The target was an integron gene cassette protein from Rosistilla.

Target sequence: MSNAQRLDEVRAFLQAWFSKSHPSNVWSATESILISDGHYCGRRFAFGPYTAIWFVEENQVKIFDPDGSVAVRQDCSELFGEEPTIEIRRAA

Starting nanobody, numbered sequentially along the chain: QLQLVESGGGLVQAGGSLRLSCTASGSNYGSGWFRQGPGKEREFVAYILVRSGITYYADSVKGRFTISRDNAKNTLYLQMNSLKSEDTAVYYCAALQPGGRGQLVWGKGTRVTVSS

The predicted pose of the binder on its target:
Amino acid sequence: MSNAQRLDEVRAFLQAWFSKSHPSNVWSATESILISDGHYCGRRFAFGPYTAIWFVEENQVKIFDPDGSVAVRQDCSELFGEEPTIEIRRAA
Amino acid sequence: QLQLVESGGGLVQAGGSLRLSCTASGSNYGSGWFRQGPGKEREFVAYILVRSGITYYADSVKGRFTISRDNAKNTLYLQMNSLKSEDTAVYYCAALQPGGRGQLVWGKGTRVTVSS
Repeated sequence: MSNAQRLDEVRAFLQAWFSKSHPSNVWSATESILISDGHYCGRRFAFGPYTAIWFVEENQVKIFDPDGSVAVRQDCSELFGEEPTIEIRRAA
Repeated sequence: QLQLVESGGGLVQAGGSLRLSCTASGSNYGSGWFRQGPGKEREFVAYILVRSGITYYADSVKGRFTISRDNAKNTLYLQMNSLKSEDTAVYYCAALQPGGRGQLVWGKGTRVTVSS
């Protein structure tokens, strides 16, 4: 899966989430690249009252409410159809 | 340019079922259904992400409608069960084309009328 395809999957997720959360609102987003210490770190999305950040190292997309709190934390491996590497321990 | 063609609309009695189809002319990363009832704004109905298969439903249709996709046919479906008069609307297929930065491409719509 290419980086361009991964970006399109993230865009589709954000659009779907916004459409469910605000069923009568028009979807529109702006994007900017995040760079830290000279290195690409992810992409920032702004839509309606929300901000979302796709952190490449965390392999997650976070959606922030207008007050800065995390509204959604979405694992990108789930979006891309990839197996997560973290095992979930069940109570004995 | 991505093109979307809906079909399957019609007249159905309350409590009945109907299946809508939407065929896309090219690749997309997520697609869904919106509807516009008489005198109402267009509203979200259901959406499915192509790769993950994750689905989203408006609260008003959850449990009654099922969205699905046949990737081999590049076709999106909406199975509508237990239909109510308030489900009467023009139903639109919508999708994100590759690189499209969040602007949806829309079909022409298919009309569903639920009679009592």

All structures and outcomes described here were predicted computationally, not measured by experiment.

The first step substituted G to P at position 102, in the binder's CDR3 loop, where the glycine backbone formed a hydrogen bond to target W27. Against the target, the variant was predicted to perform on par with the starting sequence, which remained the working design. Proline kept the hydrogen bond and added nothing new, suggesting that the loop tolerated a more rigid backbone here without profiting from it.

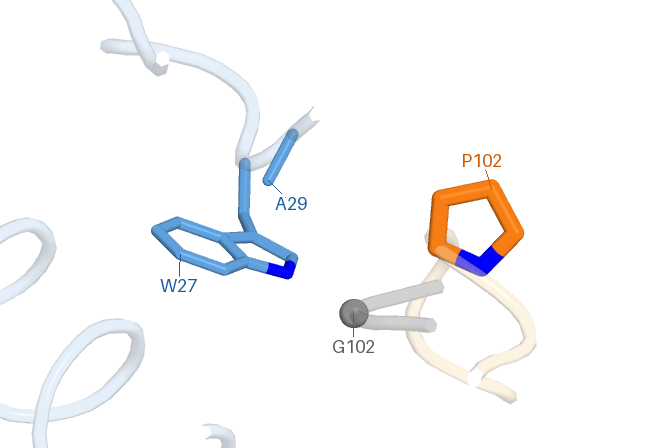
G to P at position 102, with the old residue in gray, the new one in orange, and target W27 and A29 in blue. These views use one predicted model apiece and draw its polar contacts as dashes; the text follows the consensus of the predictions, so the two can differ.

The second step substituted Y to S at position 29, in CDR1. The tyrosine lay against target Q5, D8 and E9. The substitution strengthened the predicted interaction and entered the working design. Serine still touched D8 and E9 and formed a hydrogen bond to E9, while binder L104 gained contact with target W27. A small polar side chain probably fitted this acidic stretch of helix better than a bulky ring.

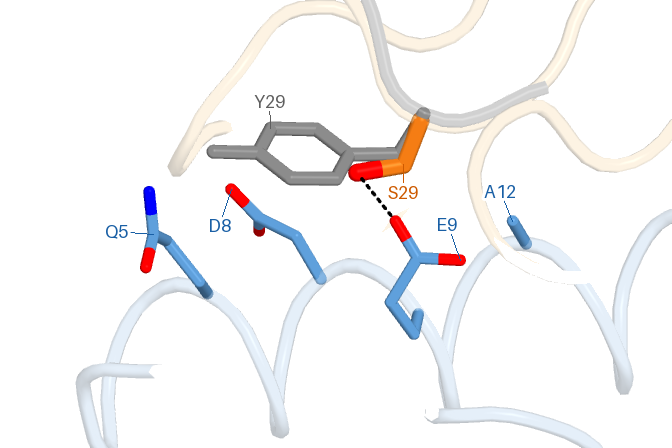
Y to S at position 29, with target Q5, D8, E9 and A12.

Next came L to A at position 96, near the start of CDR3, where leucine rested on target R11, A12 and Q15. Engagement with the target was predicted to fade, so leucine stayed. Alanine made no lasting contact, and binder L104 lost its contact with target W27. A methyl group was apparently too short to reach the helix.

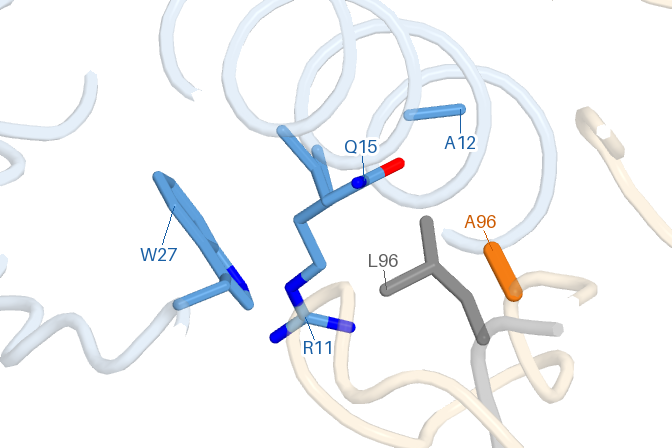
L to A at position 96, with target R11, A12, Q15 and W27.

The fourth step substituted S to K at position 29, replacing the serine that touched target D8 and hydrogen-bonded to E9. The variant performed far worse than the working design in the predictions and was dropped. Lysine touched only D8 and formed no salt bridge, and binder I54 parted from target E78. Although its charge complemented the acidic surface, lysine was probably too long for the space.

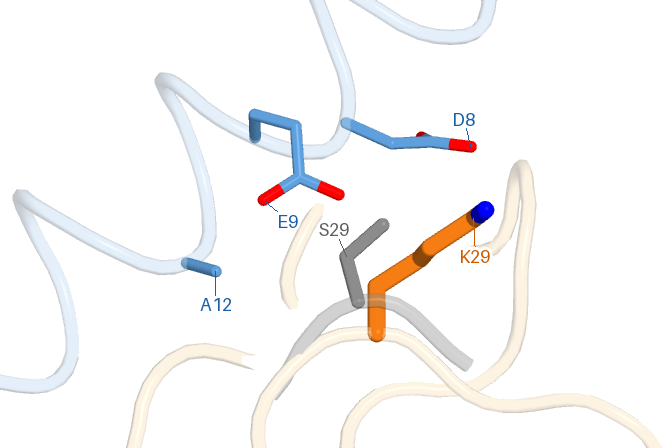
S to K at position 29, with target D8, E9 and A12.

The fifth step substituted L to G at position 104, late in CDR3, where leucine leaned on target Q15 and W27. This weakened the modelled interaction, and leucine was retained. Glycine had no consistent contact with the target. Removing the side chain presumably cost packing and may also have loosened the loop.

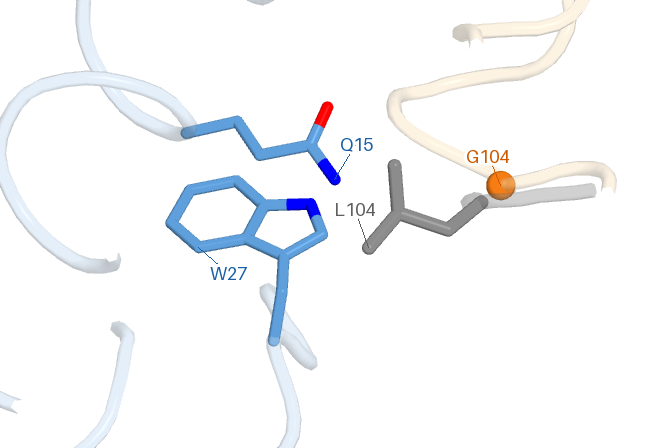
L to G at position 104, with target Q15 and W27.

The sixth step substituted G to R at position 30, a CDR1 residue that only grazed target A12. Predicted engagement fell sharply, so glycine stayed. Arginine reached target D8 and A12 and formed a salt bridge with E9, but binder S29 lost both its packing and its hydrogen bond with E9. The large side chain seemingly displaced its neighbor, a cost that the new salt bridge did not repay.

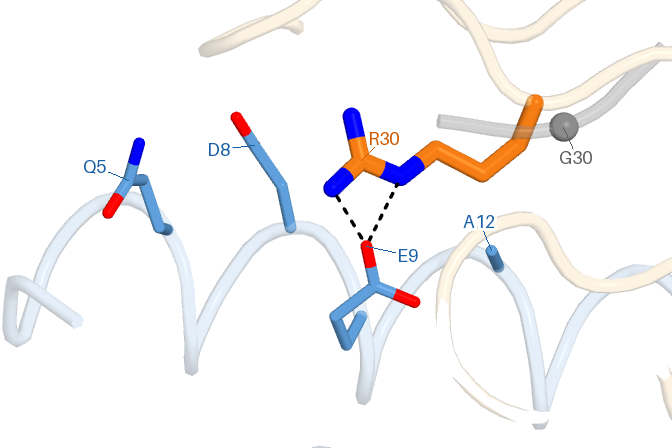
G to R at position 30, with target Q5, D8, E9 and A12.

The seventh step substituted G to E at position 99, in CDR3, where the backbone hydrogen-bonded to target D8. The variant was computed to perform about as well as the working design and was not adopted. Glutamate preserved that bond and also touched target A4. The useful interaction here appeared to belong to the backbone, with little to gain from the added side chain.

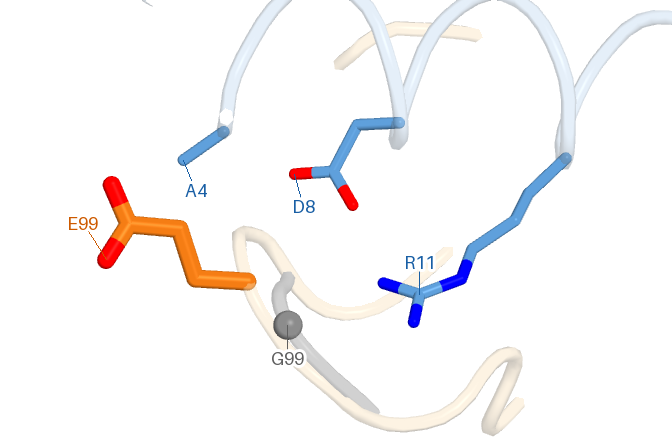
G to E at position 99, with target A4, D8 and R11.

The eighth step substituted G to V at position 102, where glycine offered only its backbone hydrogen bond to target W27. The predicted interaction grew stronger, and V102 joined S29 in the working design. Valine nestled against target R11, Q15, A29, F45 and F47, and its backbone hydrogen-bonded to that of A29. Covering the phenylalanines with a branched hydrophobic side chain was the likely benefit.

The surrounding interface shifted as well. Binder R101 bonded to the backbone of target A29, binder Q103 met target S28, and binder F34 met target V26. Meanwhile, binder Y47 lost its hydrogen bond to target Q15, and binder L104 left target W27.

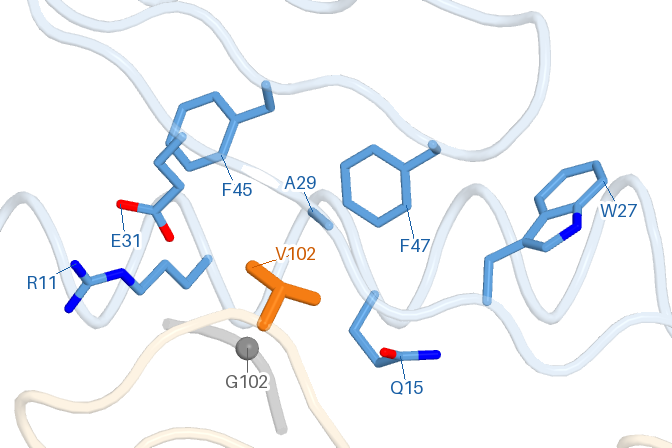
G to V at position 102, with target R11, Q15, W27, A29, E31, F45 and F47.

The ninth step substituted R to G at position 101, removing a CDR3 arginine that hydrogen-bonded to target S28 and the backbone of A29. Engagement was predicted to hold steady, and the working design was unchanged. Glycine merely brushed target R11 and E31. Binder F34 lost target V26, and binder G100 lost a backbone hydrogen bond to target R11. However, binder V102 traded its packing on target Q15 for a backbone hydrogen bond and gained contact with S28, which may have compensated.

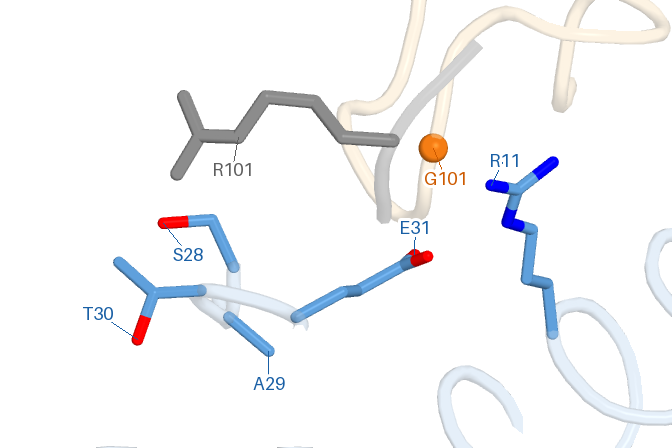
R to G at position 101, with target R11, S28, A29, T30 and E31.

The tenth step substituted R to E at position 101, replacing the same arginine bonded to target S28 and A29. The variant was predicted to perform worse than the working design and was set aside. Glutamate found no stable partner. Binder F34, G100 and V102 lost contacts with target V26, R11 and Q15, respectively, although binder Y47 and V102 gained hydrogen bonds to target Q15 and W27. Since glycine had been tolerated, the penalty plausibly came from placing negative charge near target E31.

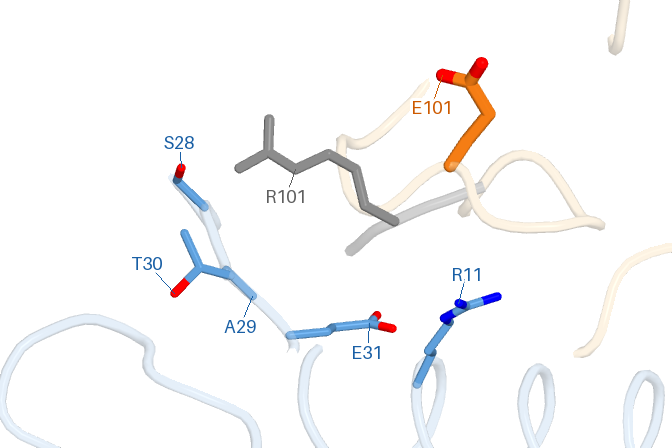
R to E at position 101, with target R11, S28, A29, T30 and E31.

The eleventh step substituted Q to S at position 103, where the CDR3 glutamine lay against target S28. The substitution weakened the computed interaction, so glutamine stayed. Serine formed a hydrogen bond to S28 in place of the packing. Because polar groups must give up water to pair, that bond may have been worth less than the surface glutamine covered.

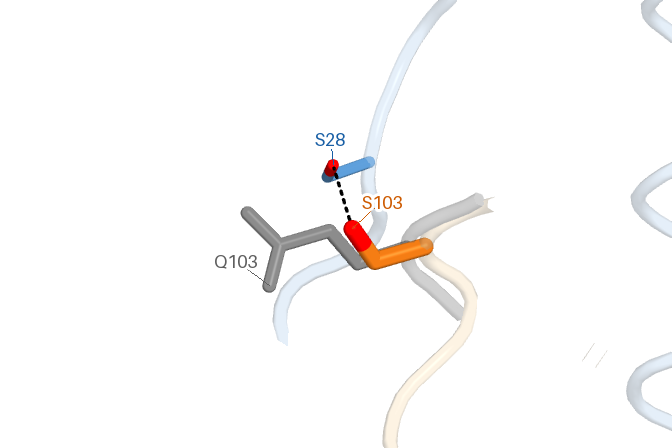
Q to S at position 103, with target S28.

The twelfth step substituted S to T at position 29. By then, the serine touched target D8 and hydrogen-bonded to its backbone. Modelled engagement remained about the same, and serine was kept. Threonine touched D8 without the hydrogen bond, and binder R51 and S52 lost their packing on target F80 and L79. Taken with tyrosine and lysine, this suggested that small size mattered more here than any particular hydrogen bond.

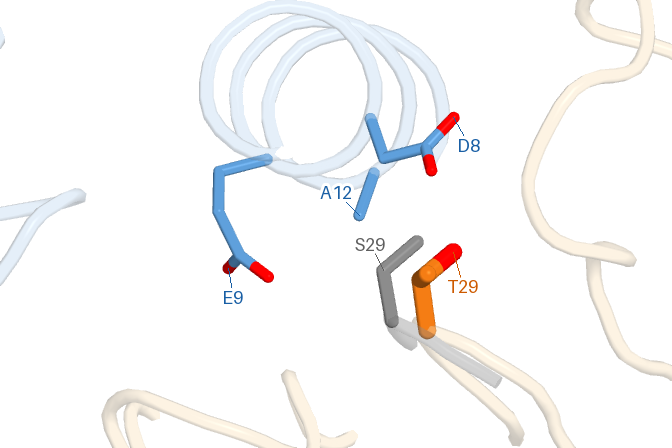
S to T at position 29, with target D8, E9 and A12.

The thirteenth step substituted L to Q at position 104, where leucine now touched only target Q15. The variant fared worse than the working design in the predictions and was not kept. Glutamine still reached Q15, and binder Y47 regained its hydrogen bond there, but binder F34, R101 and V102 lost contacts with target V26, A29 and Q15, respectively. As glycine had also been unfavorable, a hydrophobic side chain here probably helped seat the loop.

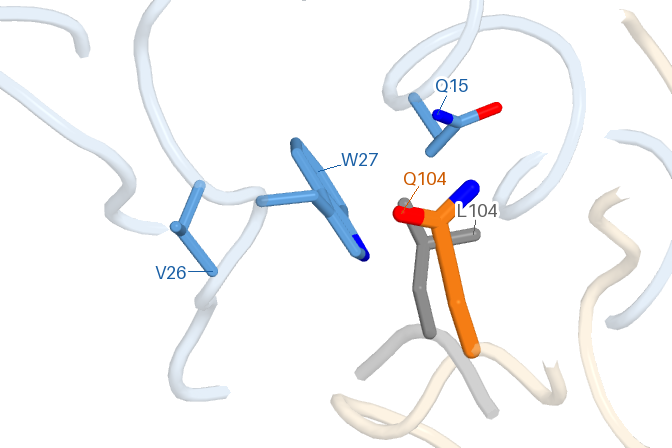
L to Q at position 104, with target Q15, V26 and W27.

The fourteenth step substituted V to I at position 102. Valine sat among target R11, Q15, A29, F45 and F47 and shared a backbone hydrogen bond with A29. The substitution left the predicted interaction essentially unchanged, so valine remained. Isoleucine kept all these contacts and reached target L14, while binder F34 and Q103 lost target V26 and S28. The site seemed to accept either branched side chain, with gains and losses roughly cancelling.

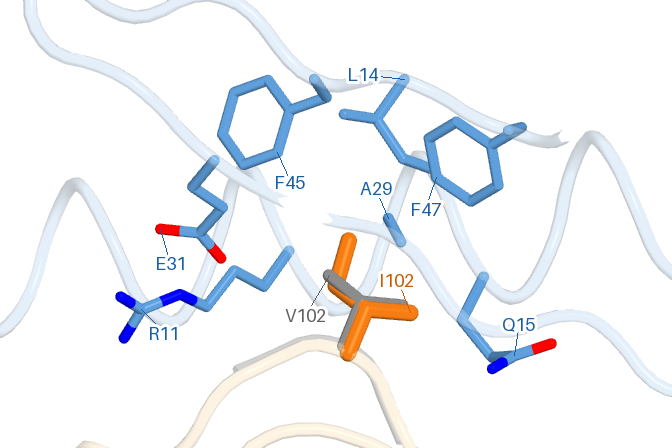
V to I at position 102, with target R11, L14, Q15, A29, E31, F45 and F47.

The fifteenth step substituted S to D at position 52, in CDR2, where serine touched target L79. Engagement was expected to stay level, and the substitution was not carried forward. Aspartate only skimmed target E78. Binder V102 gained a backbone hydrogen bond to target E31, while binder F34 and L96 lost target S19 and A12. The serine's contact with L79 probably contributed little.

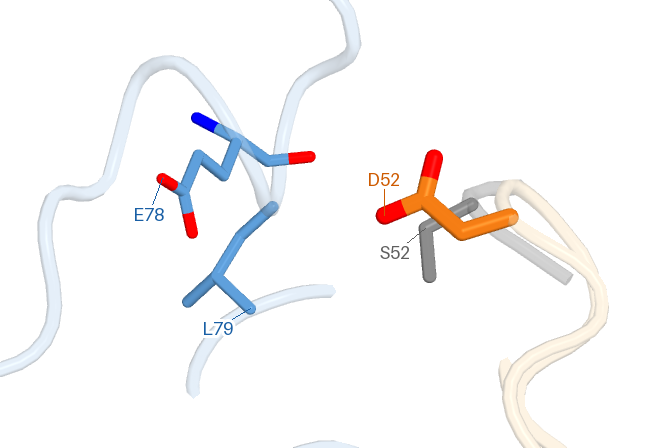
S to D at position 52, with target E78 and L79.

The sixteenth step substituted Y to H at position 56, at the far edge of CDR2, where tyrosine lay across target A16 and K20. The variant was predicted to perform far worse than the working design, and tyrosine stayed. Histidine reached only K20. Binder F34, R101 and V102 lost contacts with target V26, A29 and Q15, though binder Y47 gained a hydrogen bond to Q15. The smaller, more polar ring likely covered the helix less well.

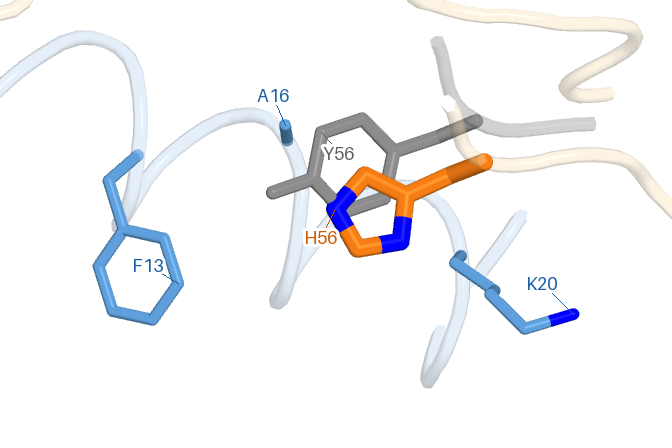
Y to H at position 56, with target F13, A16 and K20.

The seventeenth step substituted G to P at position 99, the glycine whose backbone bonded to target D8. This greatly weakened the modelled interaction and was discarded. Proline scarcely met D8, and binder G100 and R101 lost their hydrogen bonds to target R11 and A29. New contacts, including those of binder V102 with target W27 and E31, did not compensate. Unlike glycine or glutamate, proline lacks an amide hydrogen and locks its backbone in a ring, which probably broke the bond and reshaped the loop.

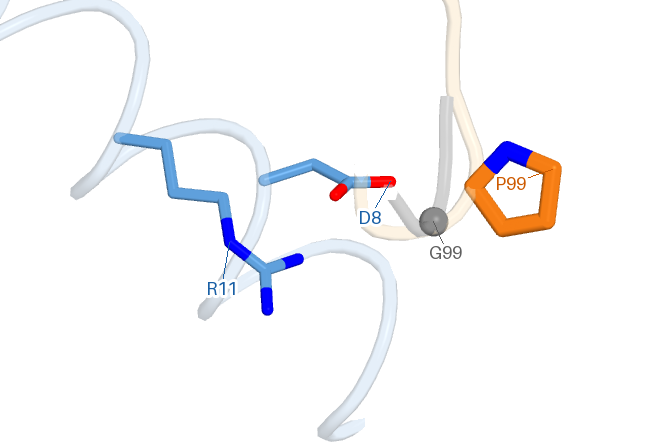
G to P at position 99, with target D8 and R11.

The eighteenth step substituted L to Y at position 96, where leucine rested on target R11, A12 and Q15. Predicted engagement dropped steeply, so leucine was retained. Tyrosine touched target D8, R11 and A12 but not Q15, and binder F34 and R101 lost target V26 and A29. Whereas alanine had seemed too short, the rigid aromatic ring was probably too bulky.

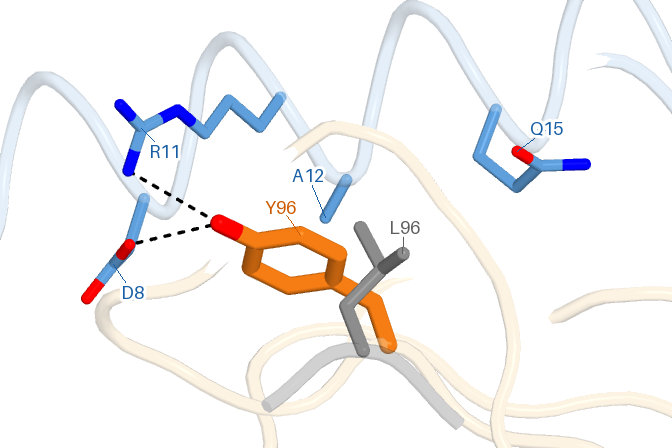
L to Y at position 96, with target D8, R11, A12 and Q15.

The best design overall combined Y to S at position 29 with G to V at position 102. It was predicted to perform far better than the starting nanobody, and its interface was modelled with confidence.

Final sequence: QLQLVESGGGLVQAGGSLRLSCTASGSNSGSGWFRQGPGKEREFVAYILVRSGITYYADSVKGRFTISRDNAKNTLYLQMNSLKSEDTAVYYCAALQPGGRVQLVWGKGTRVTVSS

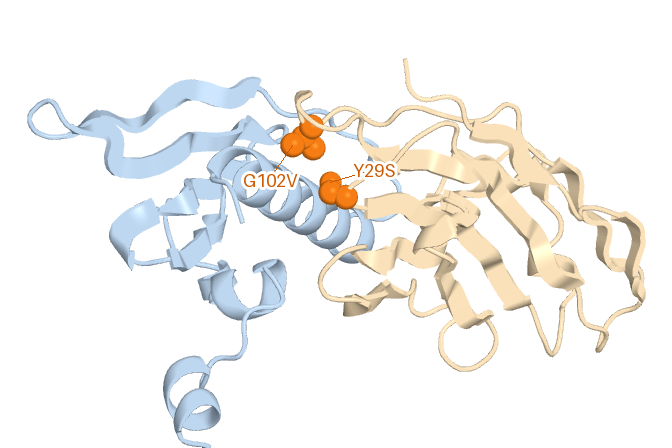
The final complex, with the target in pale blue, the binder in pale orange, and binder side chains S29 and V102 as orange spheres.

The predictions favored a binder that fitted closely along the target helix from D8 to K20 and reached the hydrophobic patch at target F45 and F47. In the binder's CDR3, this meant valine or isoleucine at position 102, leucine at 96 and 104, glutamine over serine at 103, and a backbone at 99 able to hydrogen-bond to target D8. CDR1 did best with small residues: serine or threonine at 29 and glycine at 30. Binder Y56 covered target A16 and K20, while binder F44, Y57 and D59 also contacted K20, though these were never varied.

The predictions most strongly disfavored long basic side chains at binder positions 29 and 30, despite the acidic surface opposite, along with tyrosine at 96, proline at 99 and histidine at 56. They also weighed against tyrosine at 29, alanine at 96, glutamate at 101, and glycine or glutamine at 104. On the whole, they favored side chains of suitable size and hydrophobicity over an added hydrogen bond or salt bridge.